The target was an AsnC family protein. Its binding site spanned several helices and loops, mixing nonpolar patches with charged side chains.

Target sequence: MKNTPWEKWEVDFLREVAATMPVEVIAEKLERTEKAVMTKATRIGAEVVSRLRGRRWTRAEVSLLDKFSAEEIAIATCRSIYSVRAMRYKLNKLNEERVGIRIN

Starting minibinder, 92 residues: MEEARRLLEEFARAIEEGDAEEAFRLYPRLAAAVRRSRAPEEQREFFRRVAFNIWKFLKENPSDRERARRLAILLKAAWEILLEAYEEARRQ

Predicted starting complex, target first:
């Protein structure tokens, strides 16, 4: 984690995204602690969004599972590849139940 | 939504071309345009996170051009989800 002075690009980035990007994501991008980001945001008068809540799969995330590889989904959603594969498997099981295992 | 759409196209092109610095310059502008849209907050936040994560991948993996191209397609799919939510919200 950085403890160096903030560069202009870091300040510009923070100012543009503070109200829209979760602070933990901003911290990850800048390689700084969440506390450092919050402190800087306060100093420059930027209002930050509340933290990410839960790791629940949203309808939007689920809708992409059919269209992209598990690795691509993991990258785009910031999830482990194992989380993506588990959700894909879970959805496949649910689809089998909805379509019905035709029992004679 | 016109400004956000134009910025999306430029951002996606930068991703496809492997231009991480151009994508970084564009991201805050795209995020701000999406923030100003009247789409629901959840979908606005989802789109911004997807765009951020794809840019981060490009920065960390500059030589993986095929993956970057696929992720640009994914970004456009995320945009369509946002646009649908926006249009739904306008009807209310």
């Amino acid at each position: 984690m950085k403890n160096t002075p903030w560069e202009k690009w870091e300040v510009d980035f923070l100012r543009e995204v503070a109200a829209t990007m979760p602070v933990e994501v901003i911290a990850e991008k800048l390689e700084r602690t969440e506390k450092a980001v919050m402190t800087k945001a306060t100093r420059i008068g930027a209002e930050v969004v509340s933290r990410l809540r839960g790791r629940r799969w949203t309808r939007a995330e689920v809708s992409l599972l059919d269209k992209f590889s598990a690795e691509e989904i993991a990258i785009a959603t910031c999830r482990s590849i194992y989380s993506v594969r588990a959700m894909r498997y879970k959805l496949n099981k649910l689809n089998e139940e909805r379509v019905g295992i035709r029992i004679n | 939504m016109e400004e956000a759409r134009r910025l999306l196209e430029e951002f996606a092109r930068a991703i496809e071309e492997g231009d991480a610095e151009e994508a970084f310059r564009l991201y805050p502008r795209l995020a701000a345009a999406v923030r100003r849209s009247r789409a629901p907050e959840e979908q606005r936040e989802f789109f911004r996170r997807v765009a951020f994560n794809i840019w981060k991948f490009l920065k960390e993996n500059p030589s993986d051009r095929e993956r970057a191209r696929r992720l640009a397609i994914l970004l456009k799919a995320a945009w369509e989800i946002l646009l649908e939510a926006y249009e739904e919200a306008r009807r209310q």

The binder initially engaged through helices 2, 3 and 4. Every structure and binding effect described here was predicted by computation, not measured. Each trial edited the baseline, meaning the best design up to that point.

## Trial 1: F24Y

F24Y left predicted binding essentially unchanged. On binder helix 2, F24 had rested against target K29, whereas tyrosine found no lasting partner. That contact apparently mattered little, and the edit was not kept.

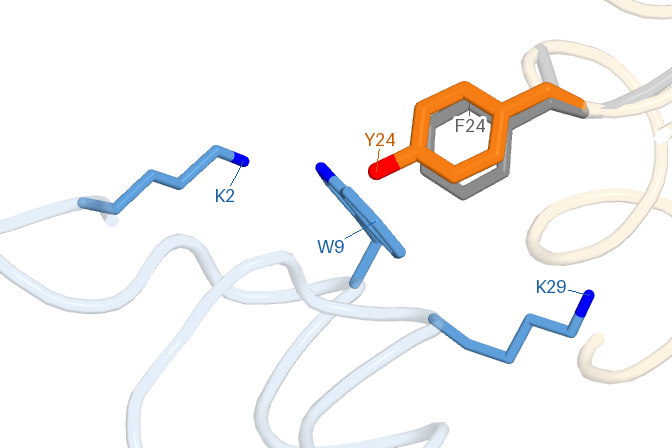
F24Y near target K2, W9 and K29, with the old binder laid onto the new pose (old side chain gray, new orange, target blue). The close-ups each come from a single predicted structure, whose polar contacts are dashed; the description keeps to bonds found in a majority of the models.

## Trial 2: N53R and R67V

With N53R and R67V, the design ranked far worse and could not be placed reliably on the target. Binder N53, on helix 3, had hydrogen-bonded to the backbone of target A76. Binder R67, on helix 4, had formed a salt bridge with target E71. Arginine may have been too long to replace asparagine, and valine cannot pair with a charge, but their effects could not be separated. Both were dropped.

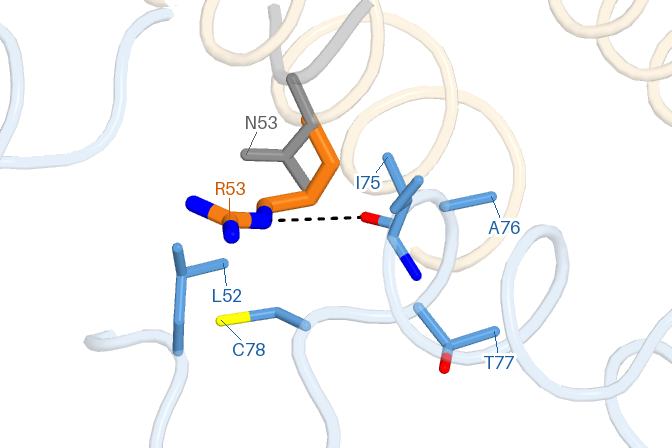
N53R with target L52, I75, A76, T77 and C78.

## Trial 3: R35L and R49I

R35L and R49I together ranked about level with the baseline. On binder helix 2, L35 kept target T20 but lost A19. On helix 3, I49 kept target L52 and added R55 and T77. Elsewhere, binder E45 gained a hydrogen bond to target S50, while binder E60 approached the like-charged target E28. Gains and losses may have cancelled, and the baseline stood.

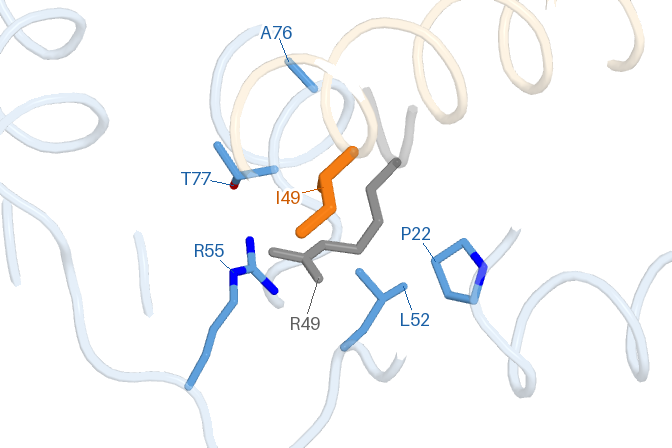
R49I with target P22, L52, R55, A76 and T77.

## Trial 4: V50Y

Predicted affinity was far lower with V50Y. The valine, on binder helix 3, had only grazed target A76. Perhaps there was no room for an aromatic ring, although the variant's placement was too uncertain to tell. Valine stayed.

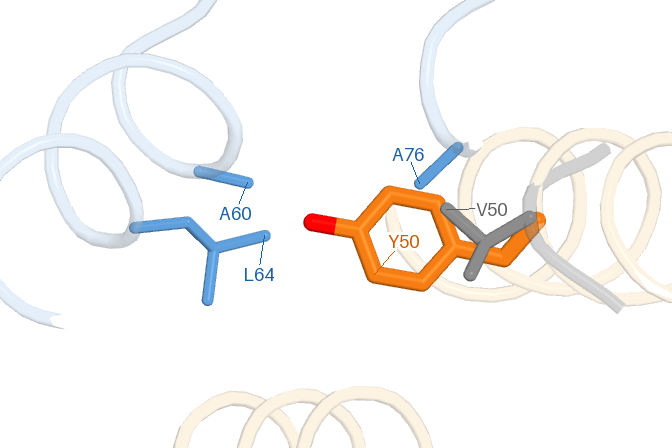
V50Y laid onto the earlier design's pose, beside target A60, L64 and A76.

## Trial 5: V50S and N53A

V50S with N53A reduced predicted binding, and no dependable complex emerged. Both edits shrank binder side chains beside target A76, and alanine cannot supply asparagine's hydrogen bond to that backbone. Either change could have contributed, and neither was retained.

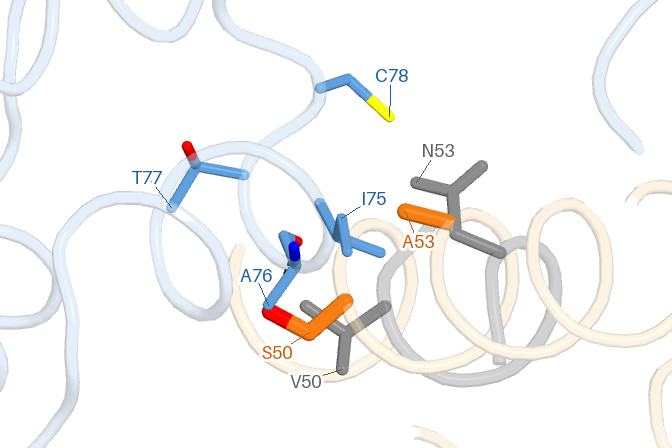
N53A and V50S with target I75, A76, T77 and C78.

## Trial 6: F24Y and R67M

The design carrying F24Y and R67M was expected to be a stronger binder. Binder M67 gave up the salt bridge to target E71 but lay against E71, E72 and I75. The binder shifted, and its R70 gained a hydrogen bond to target S69, while its Y24 again lacked a steady partner.

Since F24Y alone had been neutral, R67M probably drove the gain, its flexible, nonpolar chain perhaps suiting the isoleucine and the glutamates' carbon stems. Both edits entered the baseline.

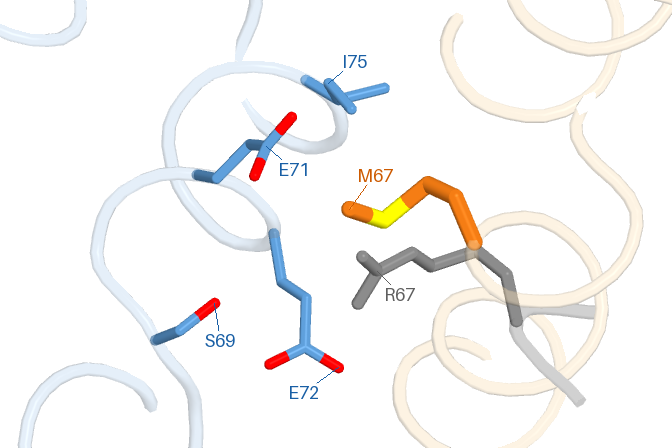
R67M with target S69, E71, E72 and I75.

## Trial 7: Y24F and L74S

Y24F and L74S sharply reduced predicted binding, leaving the binder's position uncertain. On binder helix 4, L74 had nestled against target F68, E72 and A76, a largely nonpolar patch that small, polar serine would cover poorly. That seemed a likelier cause than the reversion at position 24, though L74S was never tried alone. Both were discarded.

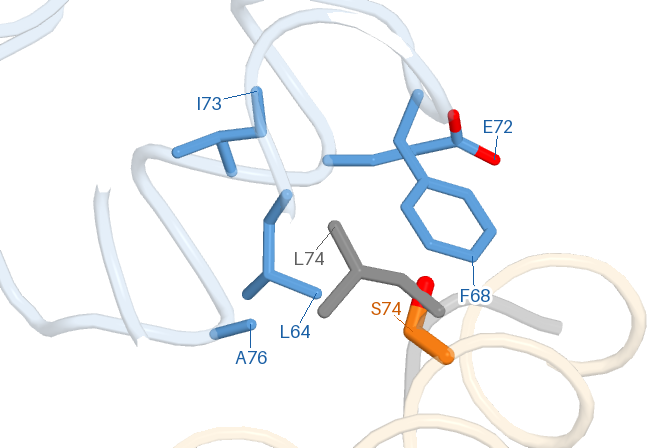
L74S with target L64, F68, E72, I73 and A76.

## Trial 8: P28Q and E45R

P28Q and E45R raised predicted affinity. Binder position 28, on helix 2, made no persistent target contact before or after. On helix 3, R45 merely brushed target A19, where E45 had had no steady partner. These contacts did not explain the gain, and both edits were carried forward.

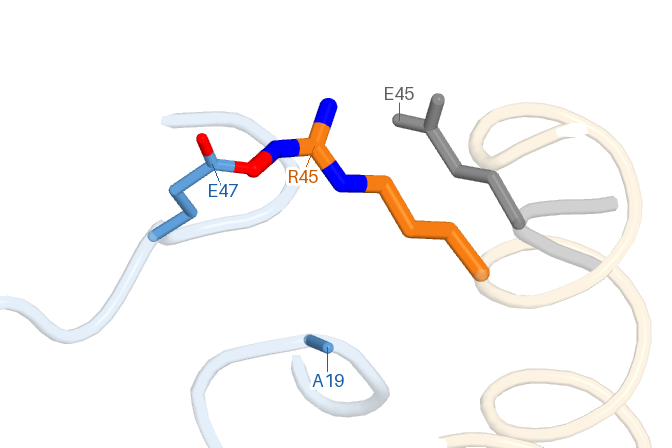
E45R with target A19 and E47.

## Trial 9: K56L

K56L greatly improved predicted binding. The lysine, on binder helix 3, had scarcely reached target K29, whereas leucine packed against both W9 and K29. It probably helped by covering the tryptophan ring and removing a positive charge near another lysine.

Binder Y24 now also met target W9, and binder R49 gained contact with target M21 and a hydrogen bond to the T20 backbone. K56L joined the baseline.

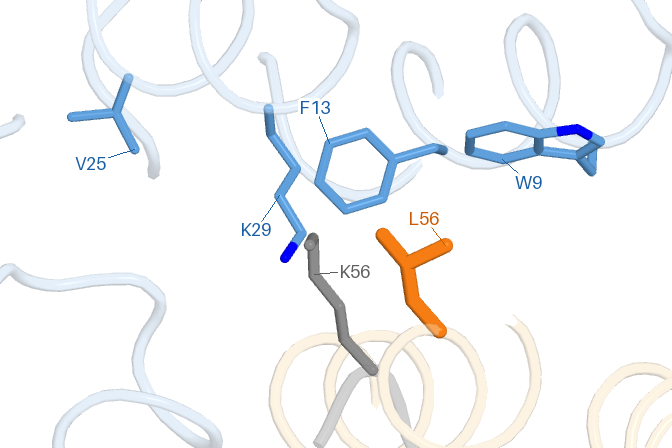
K56L with target W9, F13, V25 and K29.

## Trial 10: Q43E and I73V

The pair Q43E and I73V ranked far worse. Binder position 43, on helix 3, had no stable target contact in either form, and position 73, on helix 4, stayed against target F68. Elsewhere, binder R48 lost its packing with target E16, and binder R49 lost target V17 and the T20 backbone bond. Contacts at the edited positions offered no explanation, and the baseline held.

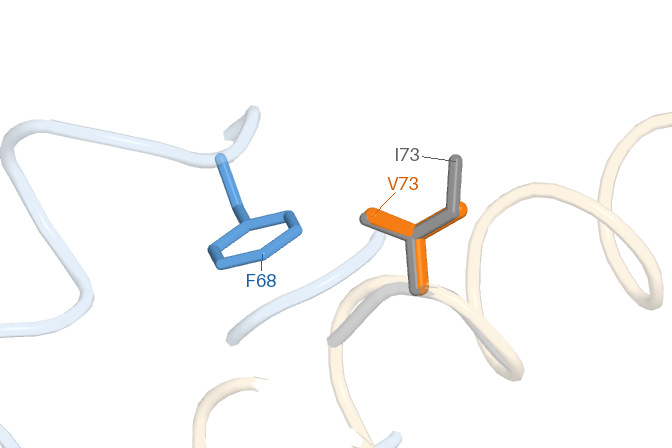
I73V beside target F68, with the old binder laid onto the new pose.

## Trial 11: R49G and S63G

R49G with S63G was expected to give a much weaker binder. Binder R49 had lain against target V17 and M21, hydrogen-bonded to T20 and formed a salt bridge with E61. Glycine only skimmed target A76. Binder position 63, in a loop, had no steady partner either way. Losing the arginine's network was the likelier cause, though either glycine could also have loosened the fold. Neither was kept.

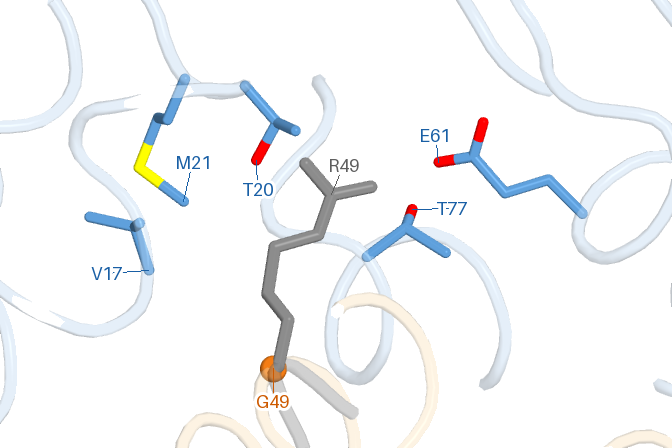
R49G with target V17, T20, M21, E61 and T77.

## Trial 12: K59R and I73V

Predicted affinity stayed about the same with K59R and I73V. On binder helix 3, R59 preserved the contact with target W9 and added a salt bridge to E7, while binder V73 still met target F68. Both edits conserved side-chain character, and neither was adopted.

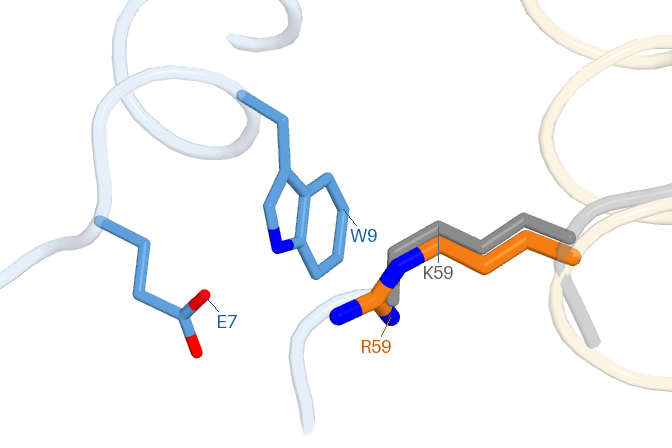
K59R with target E7 and W9.

## Trial 13: N53A

On its own, N53A lowered predicted affinity greatly. Alanine still touched target A76 but lost the hydrogen bond to its backbone. Binder R49 also lost its hold on target M21, E61 and the T20 backbone. The asparagine's amide thus appeared to position this stretch of helix 3, and N53 stayed.

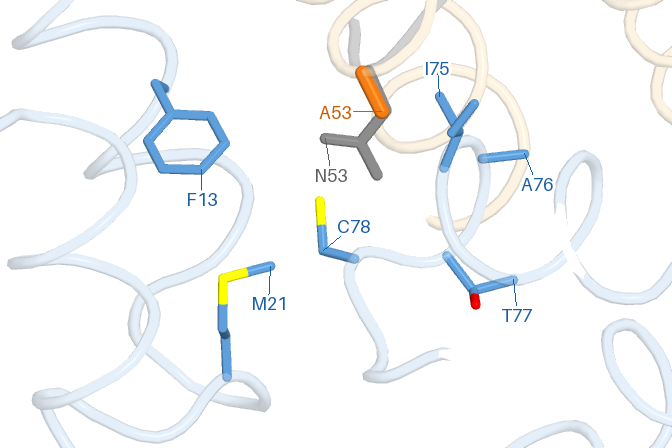
N53A with target F13, M21, I75, A76, T77 and C78.

## Trial 14: F52N and L56D

Predicted binding fell steeply with F52N and L56D. On binder helix 3, F52 had covered target D12, F13 and E16, while binder L56 had covered target W9 and K29. Neither replacement held a contact. Binder Y24 also lost target W9 and D12, and binder R35 lost its salt bridge to target E16. Small polar groups probably suited this aromatic patch poorly, though each edit's share was unknown. Both were rejected.

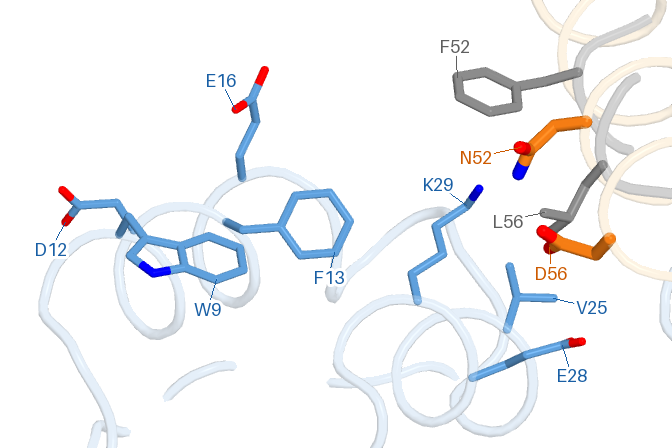
F52N and L56D with target W9, D12, F13, E16 and K29 among the residues drawn.

## Trial 15: K59R

K59R alone ranked about even with the baseline and was not kept. Arginine again lay against target W9 and paired with E7. The extra salt bridge brought no evident benefit, perhaps because water competes for charged groups.

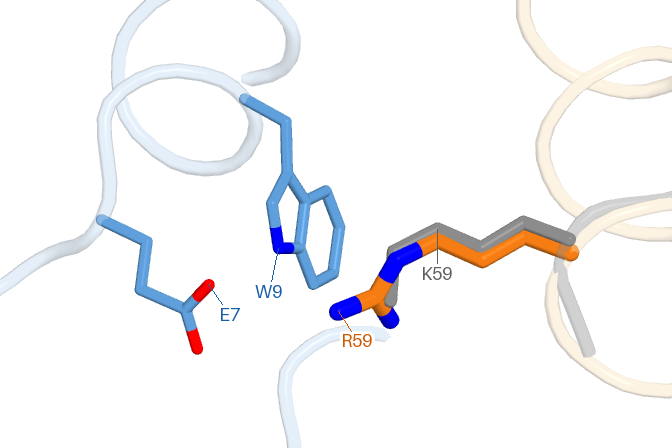
K59R beside target E7 and W9.

## Trial 16: I73V

I73V alone left predicted binding about unchanged, so isoleucine stayed. The shorter valine still reached target F68. By inference, the large loss in trial 10 came from Q43E, alone or in combination with I73V.

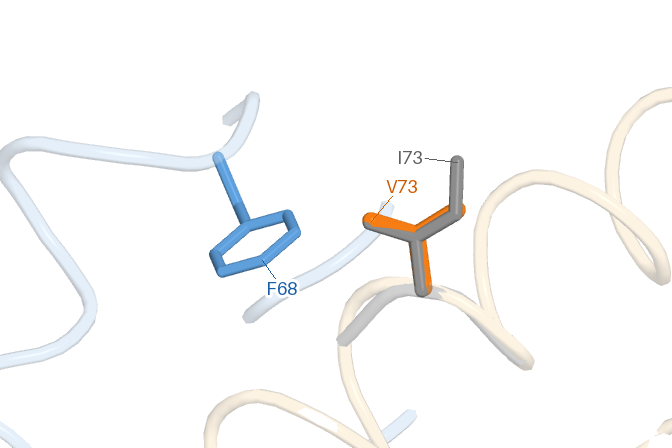
I73V beside target F68.

## The final design

The best design came from trial 9 and ranked far better than the start. It carried F24Y, P28Q, E45R, K56L and R67M.

Final sequence: MEEARRLLEEFARAIEEGDAEEAYRLYQRLAAAVRRSRAPEEQRRFFRRVAFNIWLFLKENPSDREMARRLAILLKAAWEILLEAYEEARRQ

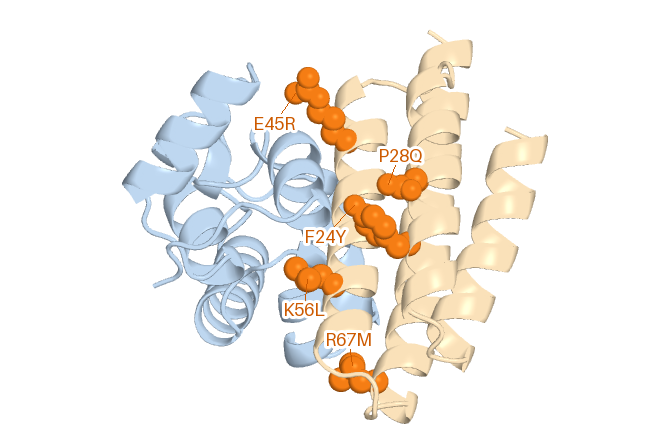
The final complex, with the target pale blue, the binder pale orange and side chains that differ from the start as orange spheres.

The predictions favored nonpolar cover over two target regions. Around target W9 and F13, binder F52 and L56 supplied it, supported by Y24 and W55. Along target F68, I75 and A76, it came from binder M67, L71 and L74, with either isoleucine or valine at binder position 73. Nearby, binder F46 and I81 covered target A60 and L64, though neither was varied.

The predictions also favored precise polar partners: binder N53 for the backbone of target A76, and, in the final arrangement, binder R49 for target T20 and E61. Lysine and arginine served about equally at binder position 59. The binder changes they disfavored were tyrosine at 50 and alanine at 53 and, on the less direct evidence of paired edits, glutamate at 43, glycine at 49 and small polar side chains at 52, 56 and 74.